Designing an antibody against the PpiC domain of SurA

A site that mixes aromatic and aliphatic side chains with charged groups and exposed backbone poses a problem of balance. A binder must cover the greasy surface while compensating any polar group it takes out of water. Here the site belongs to the PpiC domain of the chaperone SurA from Pseudoalteromonas atlantica, and the binder is an antibody Fv.

The target sequence is: VAELKSRHILIKPSVILSDEKAEKMLTEFRKELLAGEADFAELAKEHSADPGSALRGGDLGWADPNVYVPAFRDTLQSLEVGEISQPVRSTHGWHLMQLMD

The starting design is: VH: QVQLQQSGPRLVRPSQTLSLTCAISGDSVNNPEYTWSWIRQSPSRGLEWLGRTYYFRQWVNDYAVSVKSRITVNPDTSRNQFTLQLNSVTPEDTALYYCARGKVGSYSNYGPPFEYWGQGTLVTVSS VL: QSALTQPASVSGSPGQSITISCTGTSSDVGDYYFVNWYQQHPDKAPKVLLYENSKRASGVSSRFSGSKSGNTASLTISGLQAEDQADYHCSSSADSDTVVFGGGTKLTVL

Backbone model:
Amino acid sequence: VAELKSRHILIKPSVILSDEKAEKMLTEFRKELLAGEADFAELAKEHSADPGSALRGGDLGWADPNVYVPAFRDTLQSLEVGEISQPVRSTHGWHLMQLMD
Amino acid sequence: QVQLQQSGPRLVRPSQTLSLTCAISGDSVNNPEYTWSWIRQSPSRGLEWLGRTYYFRQWVNDYAVSVKSRITVNPDTSRNQFTLQLNSVTPEDTALYYCARGKVGSYSNYGPPFEYWGQGTLVTVSS
Amino acid sequence: QSALTQPASVSGSPGQSITISCTGTSSDVGDYYFVNWYQQHPDKAPKVLLYENSKRASGVSSRFSGSKSGNTASLTISGLQAEDQADYHCSSSADSDTVVFGGGTKLTVL
């Protein structure tokens, strides 16, 4: 099974953070990352709501993409190595992901 | 190496609070890699996950819908343990109670196993 | 939220293969949810056998294998031995923040 190494930042909408604002946050993060003005790992540590990866800079390690929720899996399989995705919605919230290898 | 040692009373009267303690050795209750759960087992319902606590920027609790109104799971970092409190018990709460350690999951996937379990405490709820 | 469905009991003779099913829904056993399997001998706590649908826990014999298709996970025990007589439990997440177990299957080795 071919494994992919990836990382992500999850923003979960809530009663105090709208779905649209969560998406906009990730859009701004992506903009800063592409401009070289931010560090992905530090944004994940500060902002990601994913307890399984946030403290490791968003790192999900090597995994078979089929273990991921469909929206995440499909997006990850469409990325080139090094590419940072557009914000992607799953049932858990908004993801900004990067294929690392 | 990791061991979970349970303690608490084995007989509880209806309407009282069931309280159990799970002491941890070989790991720390505030280790952000792990979750700390209570699971019970009865002949009629089999295994039933009740709830958990874990540390992610602050202490987080998740509880099963069936007991959410009556349950509290608390960590105690100074004693390196975590507790179950289940309020307003009835005979239907009679069960073998286990504590267990699981790995913190990612919202990109779910369902890590419970790798370590306590020895079990049979709690009887009756008059 | 829904309990996972397992047969109440299965039996087999030494050397045979048996399969235990665990059926849920798309929200707990579907394509992207992991199913874990536990073995429980009398008077003992459950012990993890398989995780992530099919990966064996440390020290678990290759006679134990797992698979998942649609909303059904399966545990297969080949080369059945007397010590395999035990209760077997499946578990999965329900809607990401909770855990559900199957009703359990008692395996009798005849």

All structures and binding effects here are computed estimates, still to be confirmed by experiment. Numbering is sequential along each chain and follows no antibody scheme. Binder residues are labelled heavy or light, and each mutant is built on and compared with the incumbent, the best design so far.

At the start, heavy CDR-H3 lies against target D50, P51 and G52 and reaches target Y68, F72 and H92. Heavy CDR-H2 meets the target between K45 and A54, while light CDR-L1 rests on target V67, V69 and P70.

Heavy S106T, in CDR-H3, is predicted to boost binding. The serine hydrogen-bonds to target D50, whereas the threonine rests against target G52. Its extra methyl group may offer a closer fit that outweighs the lost bond. This mutant becomes the incumbent.

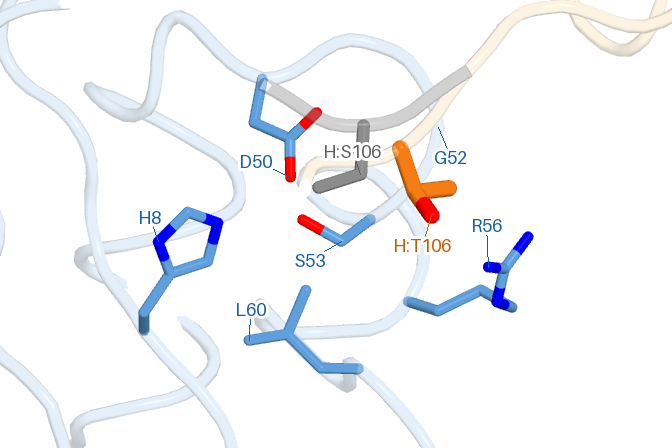
Heavy S106T near target D50, G52 and S53, with the old side chain gray, the new one orange and target residues blue. Dashes in these pictures mark polar contacts in a single prediction; a bond that most other predictions lack is treated as absent in the text.

With heavy Y107G, the modelled interface deteriorates. In the incumbent, this CDR-H3 tyrosine sits among target H8, Y68, F72, H92 and H95. Glycine keeps the backbone hydrogen bond to target D50 but vacates that aromatic pocket. Heavy S108 gains contact with target F72, apparently too little to replace a ring, and the tyrosine stays.

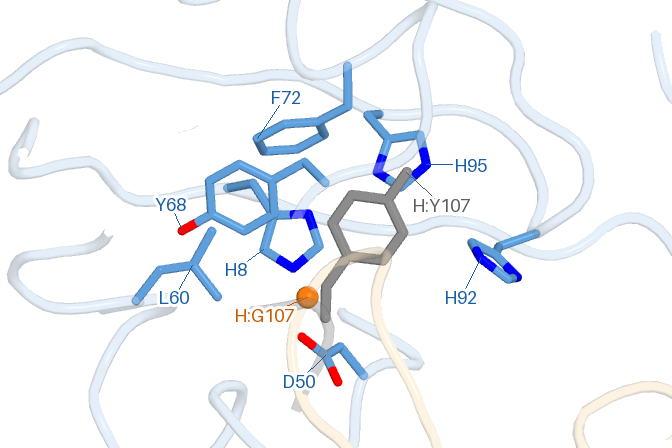
Heavy Y107G among target H8, Y68, F72, H92 and H95.

Heavy V104S, also in CDR-H3, is predicted to diminish binding sharply. Both residues touch target P51, but hydrogen bonds disappear elsewhere, from the heavy Y107 backbone to target D50 and from heavy Y110 to target H92. The branched, nonpolar valine may help hold the loop in place, and it is retained.

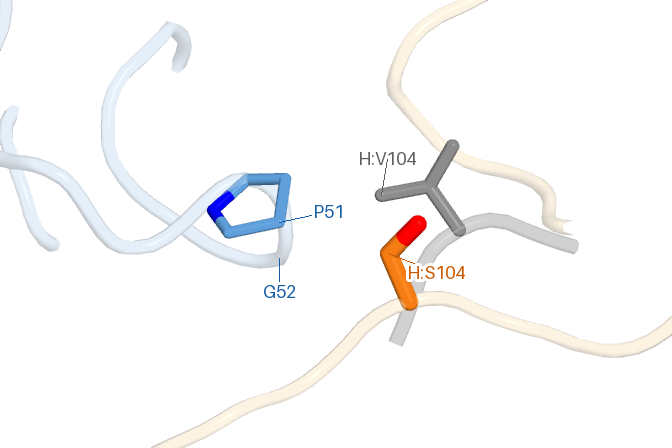
Heavy V104S beside target P51 and G52.

In CDR-H2, heavy F56Y makes the modelled interface deteriorate. Phenylalanine covers target A49, P51 and A54. Tyrosine trades the target A49 contact for L55 and hydrogen-bonds to the backbone of target S48, while heavy T106 picks up target S53. The new bond may not repay the cost of stripping water from the hydroxyl. The incumbent stands.

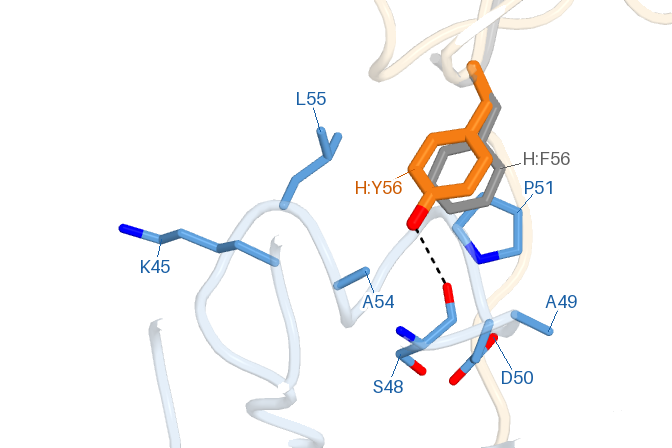
Heavy F56Y with target S48, A49, P51, A54 and L55.

Heavy Y54W is predicted to diminish binding greatly and is discarded. This CDR-H2 tyrosine lies against target P51, a favorable pairing of an aromatic face with a proline ring. The tryptophan cannot be placed reliably, so its contacts offer no explanation, and excess bulk is only a guess.

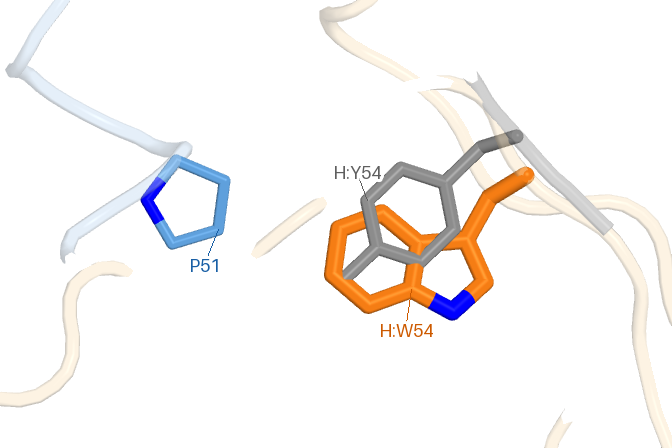
Heavy Y54W next to target P51.

When heavy V104L/G105T is combined with light S96F, the modelled interface deteriorates. Leucine still meets target P51, but threonine loses the glycine's backbone hydrogen bond to target G52. In CDR-L3, a serine that grazes target K12 becomes a phenylalanine against target H92. Heavy R57 also loses its bond to the target E46 backbone. The lost bonds may matter, but no single mutation can be blamed, and none is kept.

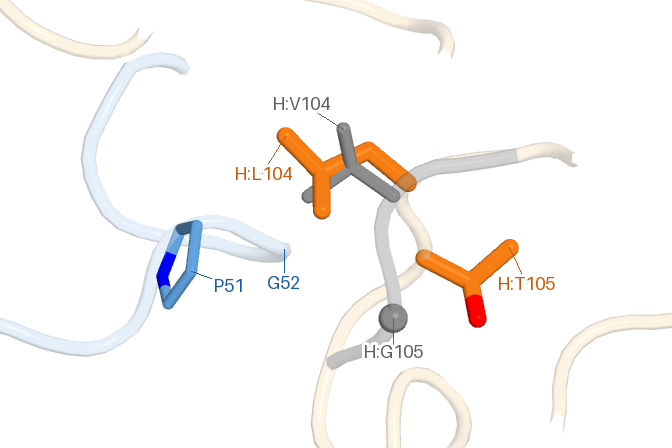
Heavy V104L/G105T alongside target P51 and G52.

Heavy P32F/R57D with light Y32H is predicted to diminish binding severely. The new rings preserve the old contacts, heavy F32 with target L55 and light H32 with target V69. Aspartate, however, abandons the arginine's hydrogen bonds to the backbone of target A44, K45, E46 and S48. That loss is a plausible cause, and a new salt bridge from heavy E33 to target R56 does not rescue the mutant.

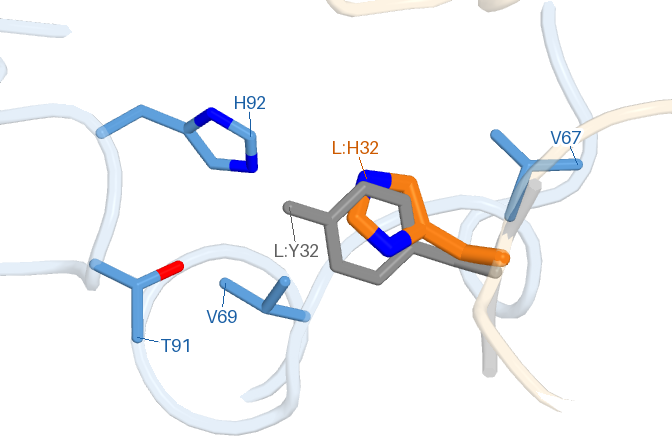
Light Y32H near target V67, V69 and H92.

Heavy F56M leaves predicted binding about the same. Methionine keeps the contact with target P51 and gives up A49 and A54, while heavy T106 gains target S53. Set beside the tyrosine result, this suggests that nonpolar character matters more here than a ring. Phenylalanine stays.

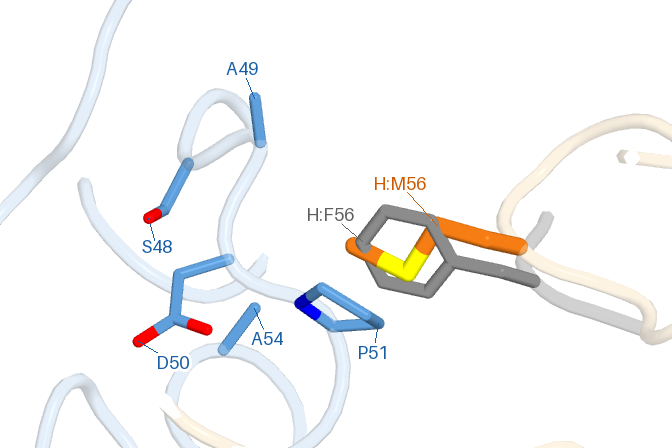
Heavy F56M beside target A49, P51 and A54.

With heavy Y54E/G105I/S108F, the modelled interface deteriorates markedly. Glutamate lets go of target P51, isoleucine loses the backbone bond to target G52, and phenylalanine touches target Y68 as serine does. Heavy Y107 also slips away from target F72. The damage could come from any of these changes, and all are dropped.

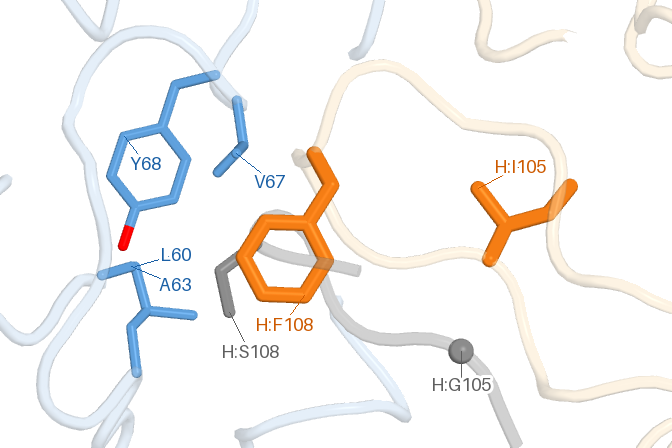
Heavy G105I/S108F, with target L60, V67 and Y68.

Heavy Y107F is predicted to boost binding. The ring keeps its neighbors, target H8, Y68, F72, H92 and H95, and adds target L60, while the backbone bond to target D50 survives. Together with the glycine mutant, this suggests a pocket that favors a ring and accommodates it better without a hydroxyl. The mutation joins heavy S106T in the incumbent.

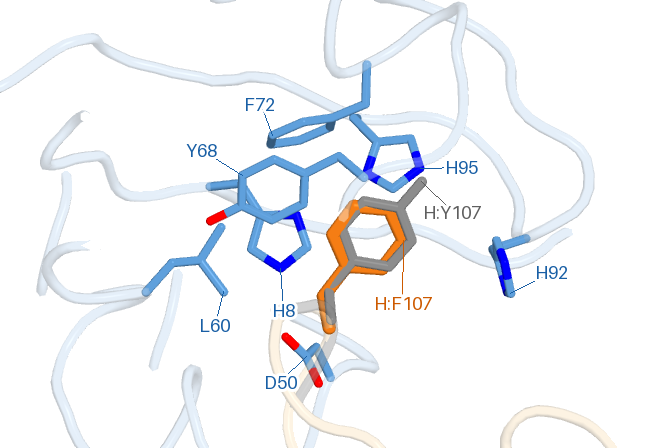
Heavy Y107F among target H8, L60, Y68, F72, H92 and H95.

Pairing heavy G105M with light D31G improves the modelled interface. Methionine retains the backbone bond to target G52, unlike the beta-branched threonine and isoleucine in earlier combinations. In CDR-L1, glycine removes an aspartate that only brushes target N66 and V67. Heavy T106 gains hydrogen bonds to target D50 and the S53 backbone, though heavy R57 loses contact with target H47. The benefit may be indirect and cannot be assigned to either mutation. Both are carried forward.

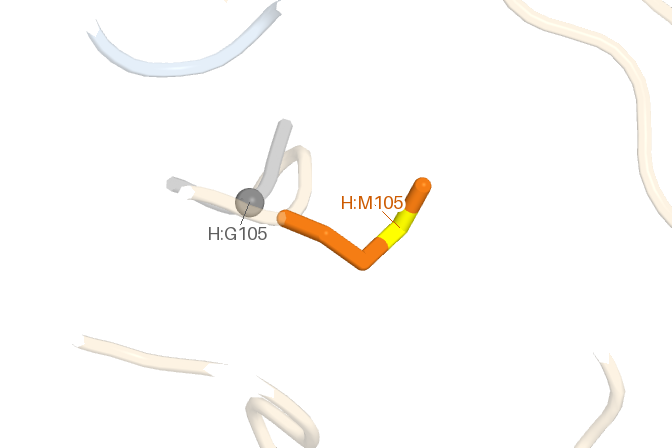
Heavy G105M, with no target residue close enough to be drawn.

Heavy F56H/S108M is predicted to diminish binding substantially. Histidine bonds to the target S48 backbone and keeps P51 but sheds A49 and A54. Methionine stays against target L60 and Y68 without the serine's bond to the L60 backbone. Elsewhere, light D97 gains a salt bridge to target K12 and light F34 leaves target V67. Polarity at heavy 56 or bulk at heavy 108 could be responsible, and neither mutation is kept.

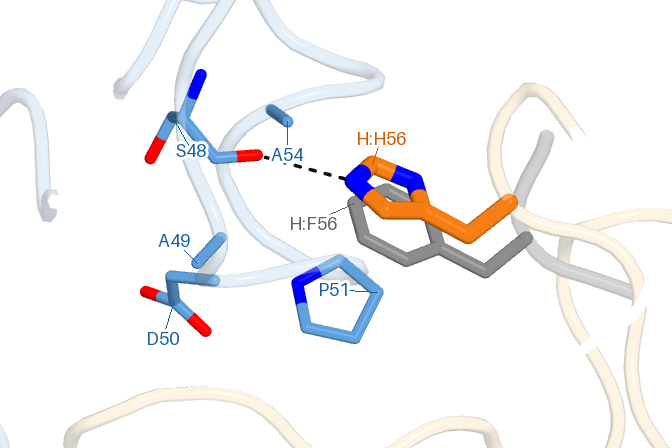
Heavy F56H near target S48, A49, P51 and A54.

With light S96E, the modelled interface holds roughly level. The serine has no lasting contact in the incumbent, whereas glutamate forms a salt bridge with target K12 and both touches and hydrogen-bonds to target H92. Pairing charges at a surface often gains little more than their dehydration costs, which may be the case here. The incumbent is unchanged.

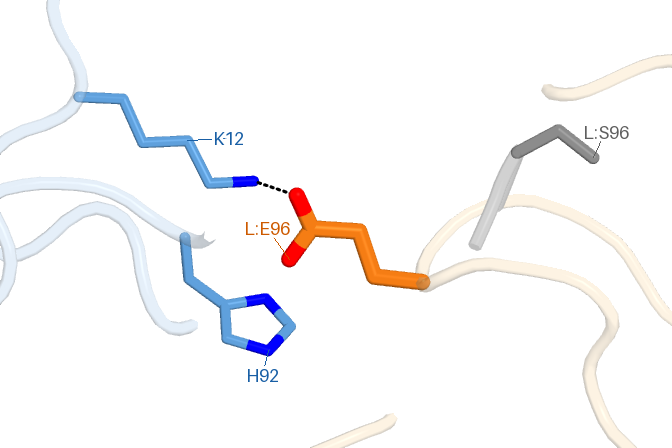
Light S96E with target K12 and H92, the old binder laid onto the new pose.

Heavy Y54K/S108R/Y110F makes the modelled interface deteriorate steeply. Lysine loses target P51, arginine reproduces the serine's contacts with target L60 and Y68, and phenylalanine adds target V69 to H92. Heavy M105 and T106 lose their hydrogen bonds to target D50, G52 and S53, suggesting a disturbed CDR-H3. The mutant is set aside, like the others that replace heavy Y54.

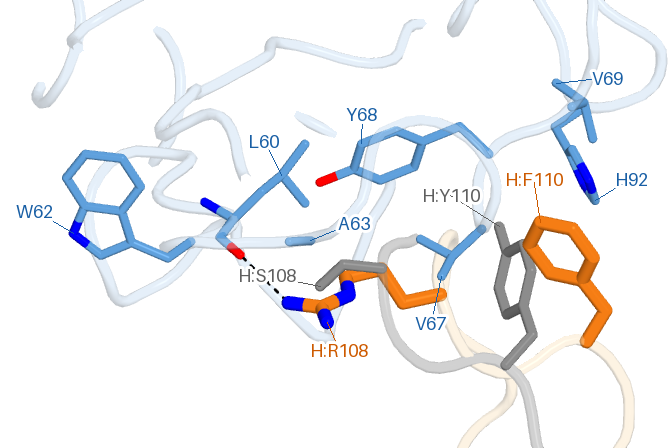
Heavy S108R/Y110F with target L60, Y68, V69 and H92.

Heavy T106M makes little difference to predicted binding. Methionine gives up the hydrogen bonds to target D50 and S53, stays against G52 and reaches L60. Nonpolar contact seems able to stand in for polar bonding at this position. Threonine remains.

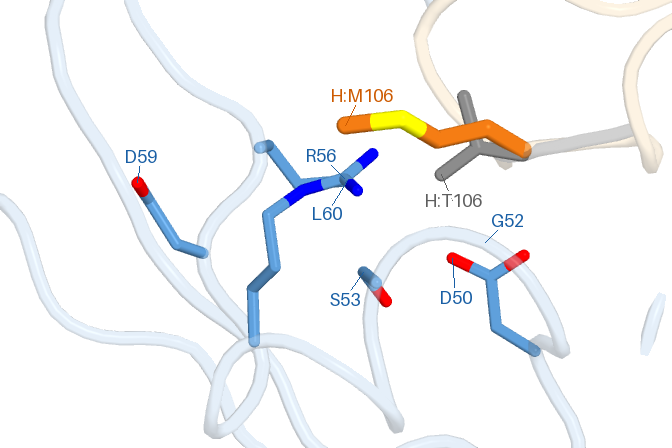
Heavy T106M beside target D50, G52, S53 and L60.

Heavy R57G is predicted to diminish binding. The arginine hydrogen-bonds to the backbone of target K45, E46 and S48, where a helix ends and its exposed carbonyls suit a positively charged donor. Glycine makes no stable contact, and heavy T106 also loses its bond to target S53. This single mutation supports a role for the arginine, which is kept.

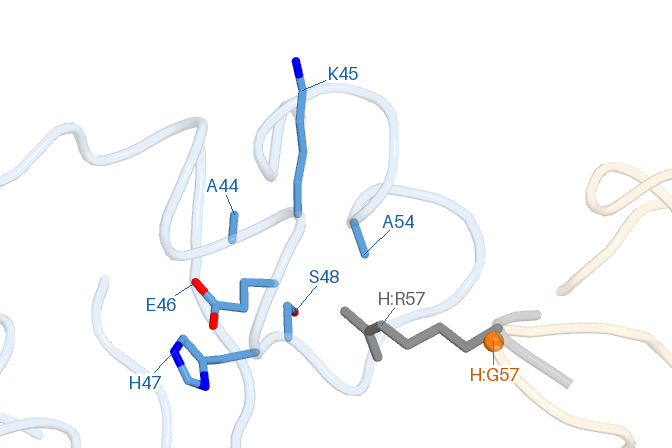
Heavy R57G near target K45, E46, H47 and S48.

With heavy S108A/G111N and light S96E, the modelled interface improves. Alanine gives up the bond to the target L60 backbone and only skims L60, V67 and Y68. Heavy 111 has no settled target contact before or after. The glutamate again engages target K12 and H92, and heavy Y110 gains a hydrogen bond to that histidine, while heavy T106 loses its bonds to target D50 and S53. Since light S96E alone is neutral, the gain seems to need at least one of the heavy mutations, perhaps acting through loop shape. All three are adopted.

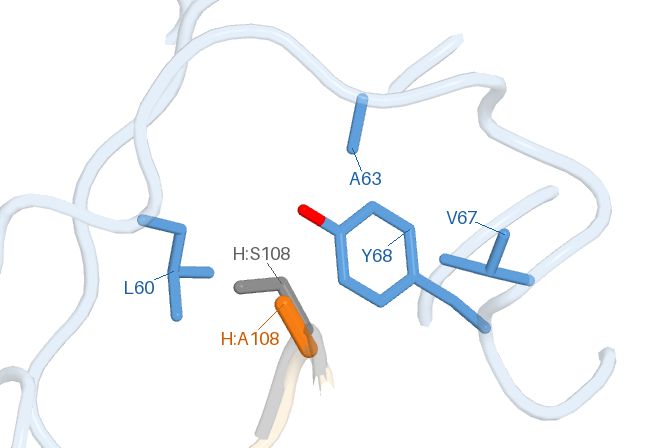
Heavy S108A beside target L60, V67 and Y68.

This incumbent is the best design overall. It carries heavy G105M/S106T/Y107F/S108A/G111N and light D31G/S96E, which together are predicted to boost binding greatly over the start.

Its sequence is: VH: QVQLQQSGPRLVRPSQTLSLTCAISGDSVNNPEYTWSWIRQSPSRGLEWLGRTYYFRQWVNDYAVSVKSRITVNPDTSRNQFTLQLNSVTPEDTALYYCARGKVMTFANYNPPFEYWGQGTLVTVSS VL: QSALTQPASVSGSPGQSITISCTGTSSDVGGYYFVNWYQQHPDKAPKVLLYENSKRASGVSSRFSGSKSGNTASLTISGLQAEDQADYHCSSSADEDTVVFGGGTKLTVL

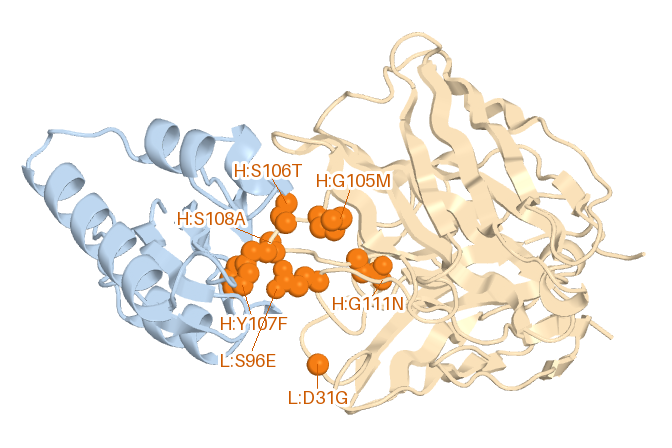
The whole final complex, with the target pale blue, the binder pale orange and side chains that differ from the start as orange spheres.

The predictions favor a binder that fills the pocket of target H8, L60, Y68, F72, H92 and H95 with a ring at heavy 107, preferably phenylalanine. They also favor enclosing target P51 with tyrosine at heavy 54, valine at heavy 104 and a nonpolar phenylalanine or methionine at heavy 56. The recurring polar contacts involve backbone: heavy R57 caps the target helix near K45 and E46, and the main chain of heavy 105 and 107 bonds to target G52 and D50, respectively.

Around that core, heavy 106 accepts threonine or methionine. Methionine at heavy 105, alanine at heavy 108, asparagine at heavy 111, glycine at light 31 and glutamate at light 96, facing target K12 and H92, are supported only in combination. The predictions argue against emptying the pocket, replacing heavy Y54 or R57, and adding polarity at heavy 56 or 104. Large residues at heavy 108 are suspect, although none is tested alone. An added hydrogen bond or salt bridge does not by itself ensure better predicted binding at this site.